A two-helix minibinder against a YopX domain-containing protein

The target is a YopX protein domain-containing protein from Flavobacteriia, and the shown sequence may be only one domain of it. The binder is a minibinder of 74 residues. The complexes described here are modelled, and the outcomes rest on computed interface scores, not on measured affinities.

Target sequence: MQEARFRLRNDHHIVGYRRMHGQRAYFSKDGLWWNGDPLHGFWEDAWTGLKDRNNQYLYVQDIVEFEPTEGSGIRLGVLEQRGSDLGIRCMEEDILYPLNAFGFPLFHGRELRWISYLFLQDR

Starting design, the first reference: SKEKVKELLDTKAAFQLMERLLKRFFDQLKEAAGKSSKRARELLDQIKKLIEGMGIVREKMPRLVDEVKEDEGQ

The two are predicted to dock like this:
Amino acid sequence: MQEARFRLRNDHHIVGYRRMHGQRAYFSKDGLWWNGDPLHGFWEDAWTGLKDRNNQYLYVQDIVEFEPTEGSGIRLGVLEQRGSDLGIRCMEEDILYPLNAFGFPLFHGRELRWISYLFLQDR
Amino acid sequence: SKEKVKELLDTKAAFQLMERLLKRFFDQLKEAAGKSSKRARELLDQIKKLIEGMGIVREKMPRLVDEVKEDEGQ
């Protein structure tokens, strides 16, 4: 069962992280030290369930490098949530590449490389 | 309309990724052949389920193409 984990932010700043362990919420300002002291962000970016090739947690609103088909070349995409579905929206083509279909993961985390946060690009 | 075209393109992208996964499953099956009949059976089951899902996605494409043509033919 995948851990429920969120990045908490205000506009262009990360406040911290929240994760659920059973029915309890735990918070961290740095992702290293966790306690029960609540943190609040205006936005909560869901964790995609993936870590990139450098073991970086990948959240909604992250920009990643990916190659949608073998030999197609490296593309930039934004991790996006639409309802319960997660995907990579290719920035050049505006095409959504789903992370899962019919219970099958369609990307391995090692195929992705974290580049930046989308919310820093919208200044 | 742009919305119908976008839905068609998204559906094609999903299908392409499923084809990529299917190829990986067949490569894994080729590796498992003669080494582990349990692993081979598990892969065959996954392949069957993936092909069933791909069929569902593929069935959407003629309808989406028709919808795009109808919007443009207006």

In the modelled complex, two binder helices lie against a surface built from target strands (R82 to P98), the loops around P68 and F104, and the helix residue E111. Helix 1 of the binder supplies most of the contacts. At one end, binder K6 pairs with target D94, though it also sits near the like charge of R89, and D10 pairs with R82. In the middle, A13, A14 and L17 rest on Y97, P98, L106 and F107. Further along, R20 and R24 both form salt bridges with E111, while M18, L21 and F25 face A101, F102 and F104. Helix 2 adds K49 and L50 against F104, and I56 and V57 against F102. So the site is a greasy, aromatic center with charged residues around it.

Trial 1 is the mutation L17E. In the reference, L17 sits mid-helix 1 and fills a nonpolar patch made by the target's Y97, P98, L106 and F107. Computed binding goes down sharply, and the reference stays. The model no longer settles on a dependable placement, so no new contacts can be read. A likely reason is that a negative charge is poorly suited to such a greasy patch.

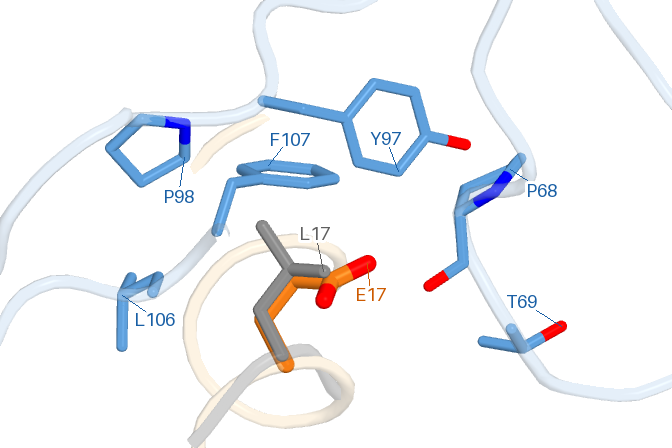
L17E on binder helix 1, with the old side chain in gray, the new one in orange and target residues P68, T69, Y97, P98, L106 and F107 in blue. Throughout, dashed lines are the polar contacts of just the one model drawn; a bond that most other predictions lack is treated as absent in the text.

Trial 2 moves to helix 2 with K49F+L50W. Both original residues lie against the target's F104, the lysine through the carbon chain below its charge and the leucine through its compact nonpolar side chain. Computed binding falls a long way, and neither mutation is kept. The pose is not reliable enough to show where the new rings go. Aromatic residues could in principle suit F104, so bulk is the likelier problem, but the pair doesn't show which mutation matters more.

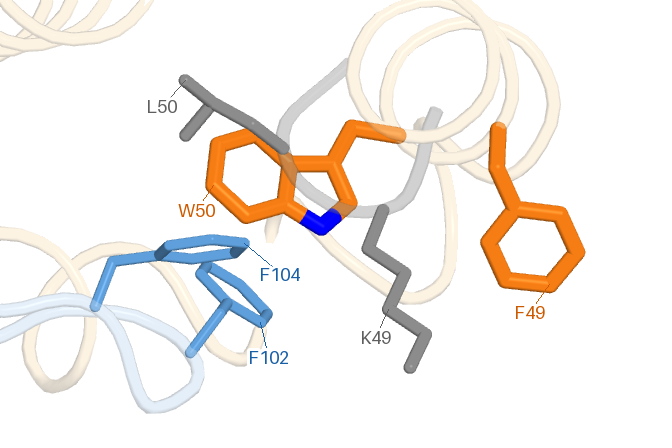
K49F+L50W on binder helix 2, beside target residues F102 and F104.

Trial 3 tests position 50 alone, with L50F. The leucine again starts against the target's F104. The drop in computed binding is large, and L50 remains in the reference. No trustworthy pose comes out for F50. Phenylalanine is as nonpolar as leucine, so the loss probably comes from its larger, flatter shape.

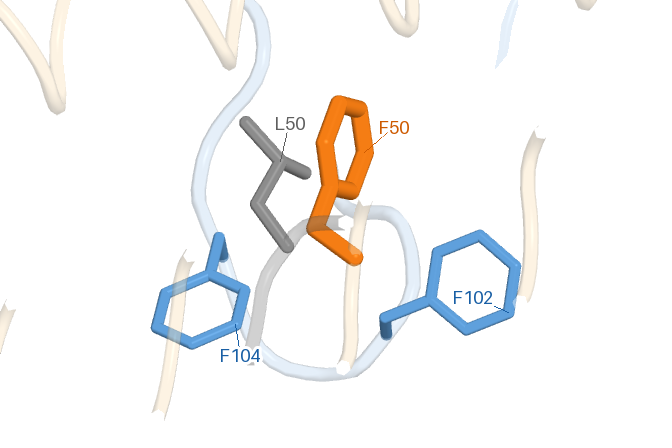
L50F on binder helix 2, beside target residues F102 and F104.

Trial 4 returns to helix 1 with L17A, which trims the side chain that covers Y97, P98, L106 and F107 on the target. Computed binding goes down by a large margin, so the reference is unchanged. The model can't place this variant with confidence. Alanine is nonpolar but small, and it probably leaves much of the patch unfilled.

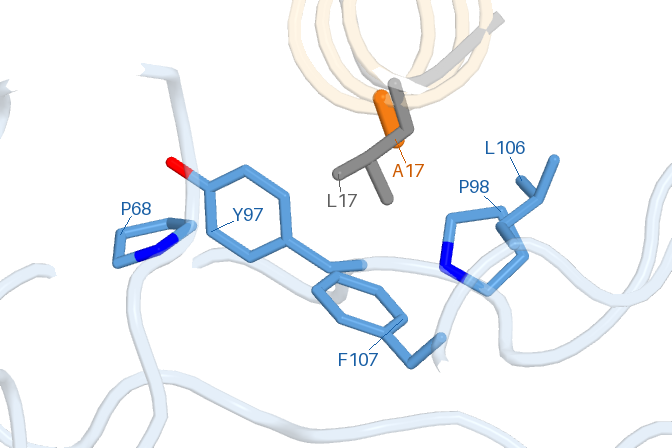
L17A on binder helix 1, near target residues P68, Y97, P98, L106 and F107.

Trial 5 is L17A+R20T. L17 has the role just described. R20, also on helix 1, does several jobs: it hydrogen-bonds to the backbone of the target's E67, P68 and L106, lies against F107, and forms a salt bridge with E111. Computed binding again goes far down, and both original residues stay. With no dependable pose, the new contacts are unknown. Threonine is too short and uncharged to replace arginine's salt bridge, but L17A alone already brings a large loss, so the share due to R20T can't be told.

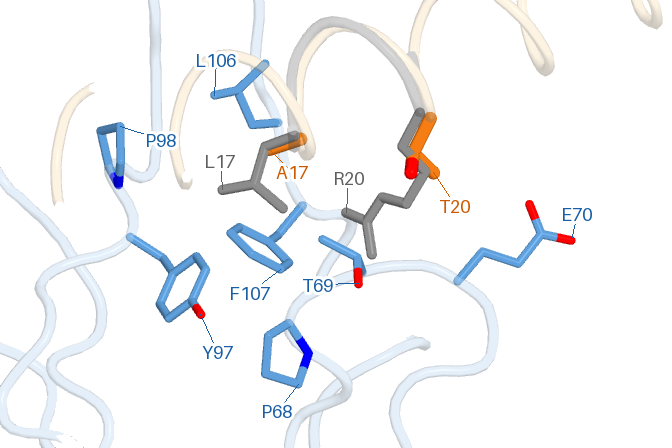
L17A+R20T on binder helix 1, near target residues P68, T69, E70, Y97, P98, L106, F107 and E111's neighboring loop.

Trial 6 combines R24K on helix 1 with I56K on helix 2. R24 forms a salt bridge with the target's E111, and I56 lies against F102. Computed binding goes down plainly, though not drastically, and neither mutation is carried forward. In the model, K24 keeps the salt bridge and K56 still touches F102, so the contacts don't explain the loss. A charged lysine in place of nonpolar isoleucine beside F102 is one possible cause, but the two mutations aren't separated.

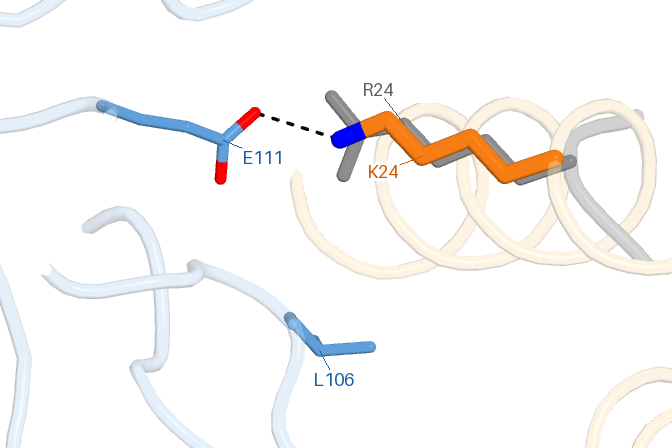
R24K on binder helix 1, near target residues L106 and E111.

Trial 7 is A13G+Q46V. A13, on helix 1, rests its small methyl group on the target's Y97, and Q46, on helix 2, only grazes F104. Computed binding drops steeply, and the reference keeps both residues. No firm pose emerges. Glycine removes the methyl group that meets Y97 and also tends to loosen a helix, which may contribute, but Q46V came with it and the blame can't be divided.

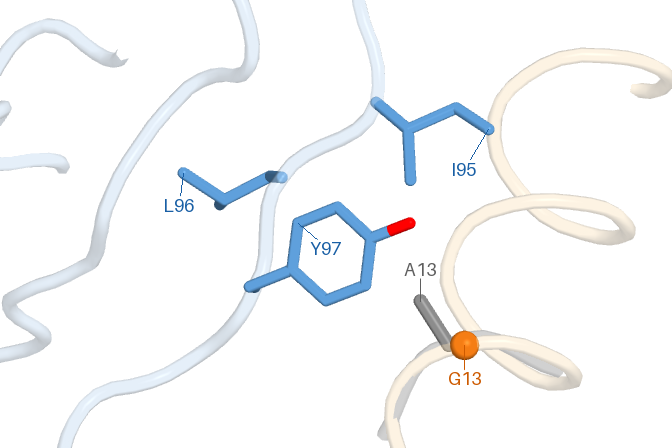
A13G on binder helix 1, near target residues I95, L96 and Y97.

Trial 8 is D10E, near the start of helix 1. D10 forms a salt bridge with the target's R82, hydrogen-bonds to the backbone of L96 and touches the L96 side chain. Computed binding goes up plainly, so D10E is carried forward and the design containing it becomes the reference. E10 keeps all of those contacts and adds one with I95. The same charge on a slightly longer side chain is the likely reason.

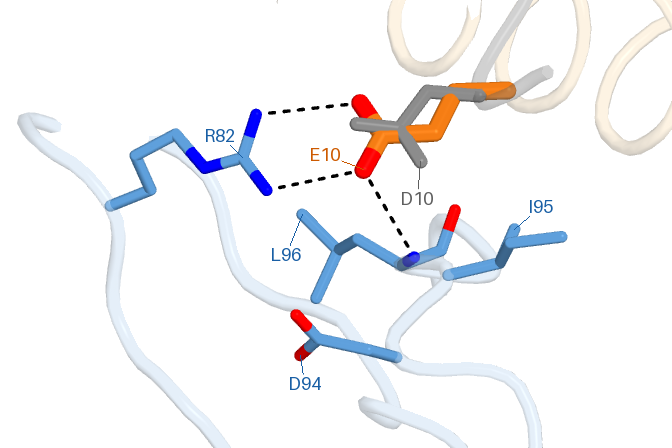
D10E on binder helix 1, near target residues R82, D94, I95 and L96.

Trial 9 takes that same position to alanine, E10A. The glutamate now pairs with R82, lies against I95 and L96, and hydrogen-bonds to the backbone of L96. Computed binding goes far down, and E10 stays. The variant has no pose worth reading in detail. Alanine can offer neither the charge for R82 nor the hydrogen bond, which probably accounts for much of the loss.

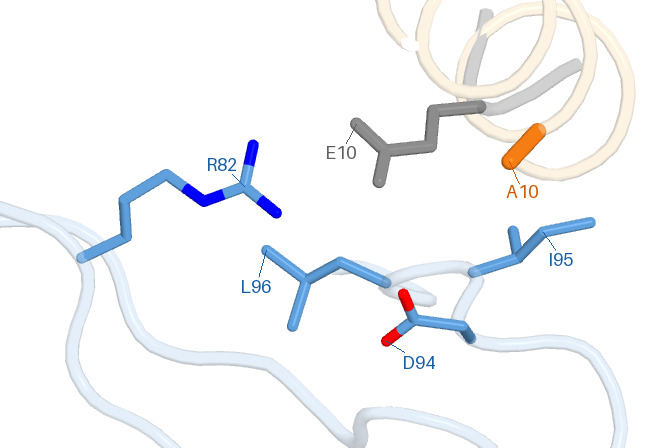
E10A on binder helix 1, near target residues R82, D94, I95 and L96.

Trial 10 joins R20H on helix 1 with L50K on helix 2. R20 serves the loop backbone, F107 and E111 of the target, while L50 sits against F104. The result is a large fall in computed binding, and both mutations are dropped. The placement is too uncertain to list new contacts. Histidine is shorter and usually carries less positive charge than arginine, and lysine brings a charge to a greasy spot, so either change may hurt. The trial doesn't say which does.

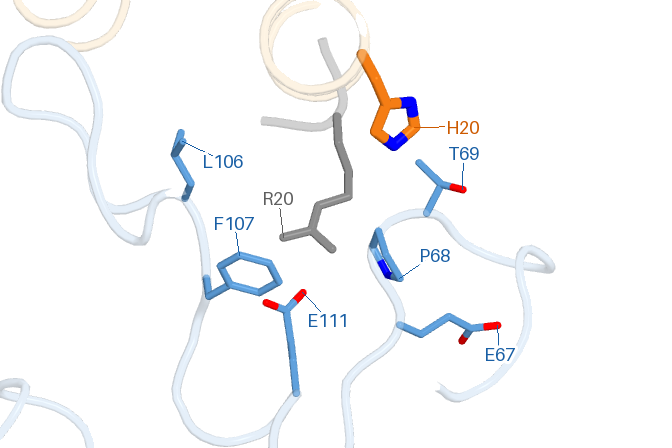
R20H on binder helix 1, near target residues E67, P68, T69, L106, F107 and E111.

Trial 11 is A13S, a small change at the helix 1 residue that rests on the target's Y97. Computed binding goes down, plainly but not severely, and A13 is retained. S13 still meets Y97, while the neighboring L17 loses a contact with P68 that it had in the reference. The polar hydroxyl group is probably less at home against this surface than a plain methyl group.

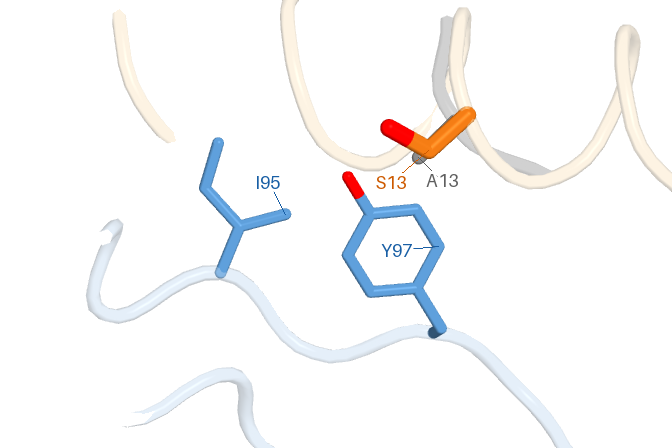
A13S on binder helix 1, near target residues I95 and Y97.

Trial 12 is A14K+L17F, two changes on helix 1. A14 lies against the target's P98, and L17 covers P68, Y97, P98, L106 and F107. Computed binding falls heavily, and the reference stands. No confident arrangement is available for either new residue. Phenylalanine keeps the nonpolar character of L17 but is bulkier, and lysine puts a long charged chain where a methyl group was. Either could be to blame.

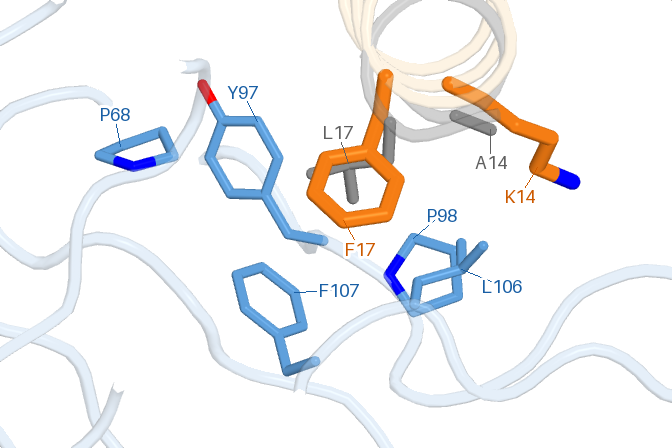
A14K+L17F on binder helix 1, near target residues P68, Y97, P98, L106 and F107.

Trial 13 changes position 17 alone, with L17Y, in the same nonpolar patch of the target. Computed binding goes down greatly, and the leucine stays. Again the model commits to no clear pose. Tyrosine is both larger than leucine and partly polar, and either property may make it a poor match here.

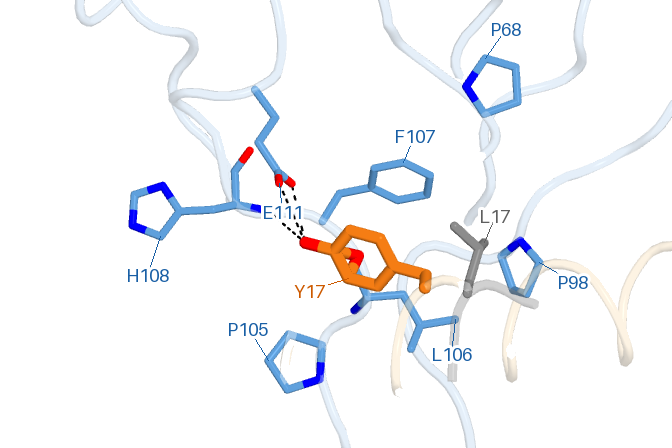
L17Y on binder helix 1, near target residues P68, P98, P105, L106, F107, H108 and E111.

Trial 14 is E10M+R24Y, which alters the two ends of the charged rim on helix 1. E10 pairs with the target's R82 and touches I95 and L96, and R24 pairs with E111. Computed binding drops far, and neither mutation is kept. The new contacts can't be stated with any assurance. Methionine and tyrosine both lack the charge needed for the lost salt bridges, a likely cause, though the pair leaves their separate effects open.

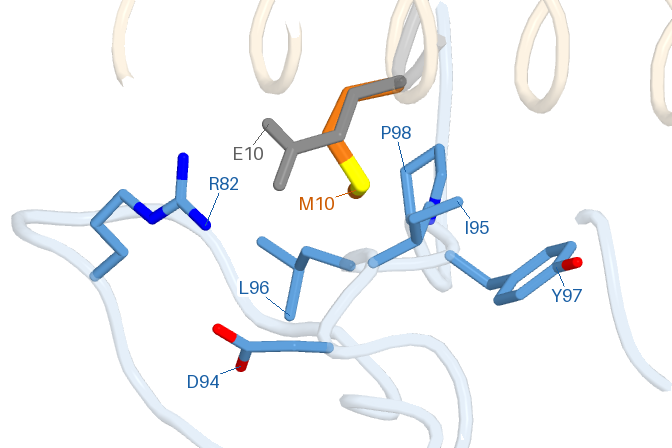
E10M on binder helix 1, near target residues R82, D94, I95, L96, Y97 and P98.

Trial 15 is K49Q+K69M, both on helix 2. K49 lies against the target's F104, while K69 has no lasting contact with the target. Computed binding goes up plainly, and both mutations join D10E in the new reference. Q49 still lies against F104, and M69 still touches nothing steadily. Elsewhere, K6 gains a hydrogen bond to the backbone of D94 and Q16 gains a contact with T69, while L17 and R20 each lose a contact at P68. These shifts are mixed, and the gain can't be assigned to either mutation.

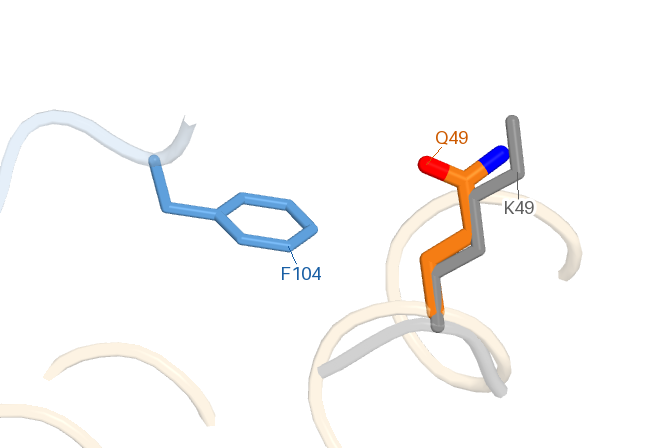
K49Q on binder helix 2, near target residue F104.

Trial 16 is L17Q. In the new reference, L17 covers the target's Y97, P98, L106 and F107. Computed binding goes down by a wide margin, and L17 remains. This time the contacts can be read: Q17 hydrogen-bonds to the backbone of P68 and still touches L106 and F107, but it no longer meets Y97 or P98, and K6 loses its hydrogen bond at D94. One new polar contact apparently doesn't repay the lost nonpolar cover.

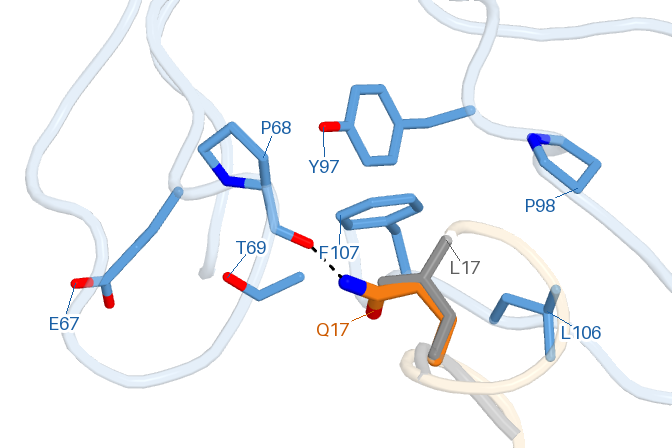
L17Q on binder helix 1, near target residues E67, P68, T69, Y97, P98, L106 and F107.

Trial 17 is D45N on helix 2, where the aspartate has no steady contact with the target. Computed binding is essentially unchanged, and the reference keeps D45. N45 doesn't reach the target either, and the only shift is that M18 loses a contact with L106. Removing a charge this far from the partner would be expected to matter little.

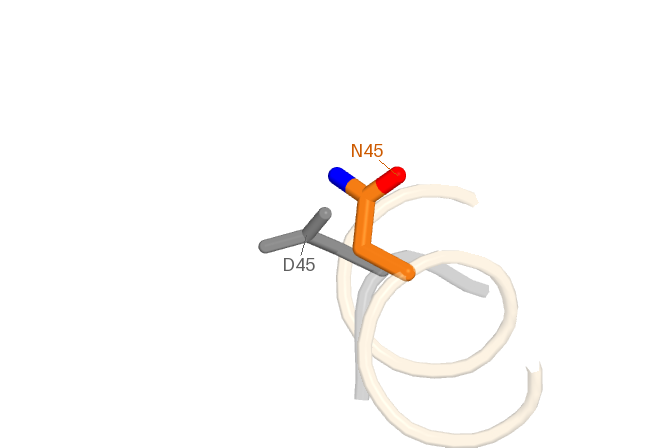
D45N on binder helix 2, with no target residue close enough to be drawn.

Trial 18 is E10R+R24N on helix 1. E10 now forms salt bridges with both R82 and R89 of the target, besides its contacts at I95 and L96, and R24 pairs with E111. Computed binding goes steeply down, and both original residues stay. R10 keeps only a contact with L96, N24 holds nothing steadily, and K6 loses its hydrogen bond to D94. A positive charge at position 10 probably repels the two target arginines, while the loss at E111 may add to the damage.

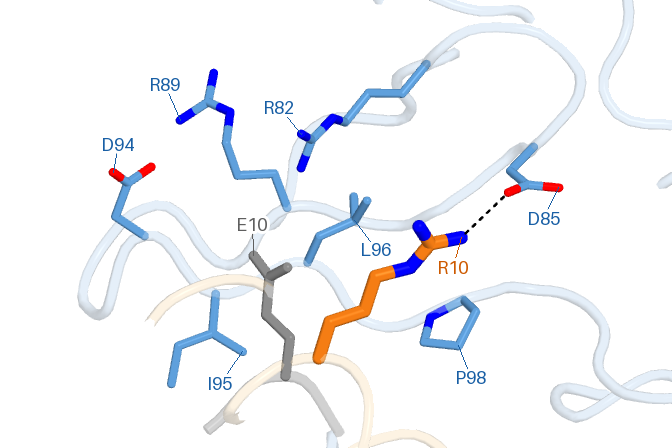
E10R on binder helix 1, near target residues R82, D85, R89, D94, I95, L96 and P98.

Trial 19 is G53D on helix 2, where the glycine just skims the target's F102. Computed binding goes far down, and G53 is kept. No reliable pose shows what D53 touches, so the contacts don't explain the result. A larger, charged side chain beside an aromatic ring is a plausible difficulty.

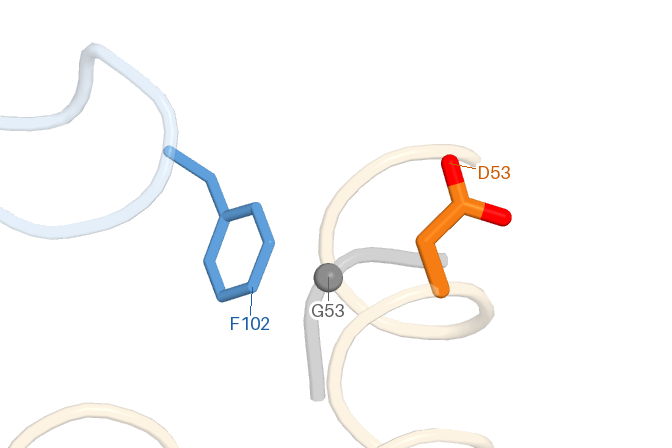
G53D on binder helix 2, near target residue F102.

The best design is therefore the reference set in trial 15, which carries D10E, K49Q and K69M. Its computed binding is far above that of the starting design, and its modelled interface is confident.

Final design: SKEKVKELLETKAAFQLMERLLKRFFDQLKEAAGKSSKRARELLDQIKQLIEGMGIVREKMPRLVDEVMEDEGQ

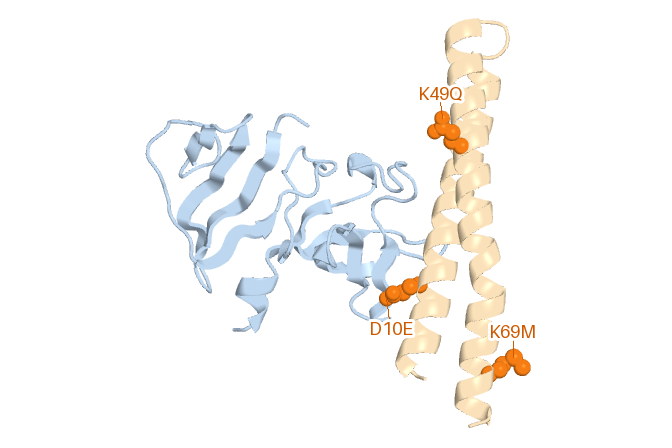
The whole final complex, with the target in pale blue, the binder in pale orange and the side chains that differ from the start as orange spheres.

What this target wants, as far as the predictions go, is a nonpolar center with well-matched charges around it. Position 17 is the clearest case. The predictions favor leucine there, against Y97, P98, L106 and F107: alanine, glutamate, glutamine and tyrosine each cost a great deal alone, and phenylalanine did so alongside A14K. Position 10 favors a negative charge with some reach, to meet R82 and R89. Glutamate is predicted to beat aspartate, alanine loses heavily, and methionine and arginine fared badly in pairs.

Position 13 favors a small nonpolar residue against Y97, since serine is predicted to be worse, and glycine lost heavily in a pair. Position 50 favors leucine beside F104. Phenylalanine fails there alone, and tryptophan and lysine fail in company. G53 is best left without a side chain, on the evidence of aspartate alone.

Other lessons are less certain. Arginine at 20 and 24 suits E111, and R20 also serves the loop backbone, but every change at these positions came with another mutation. Glutamine at 49 is compatible with F104, though its share of the gain is unknown, as is that of methionine at 69. K6, which pairs with D94, was never varied. The predictions favor avoiding charge or extra bulk in the central patch, and avoiding positive charge facing R82 and R89. They also suggest that a residue far from the target, such as D45, offers little to gain.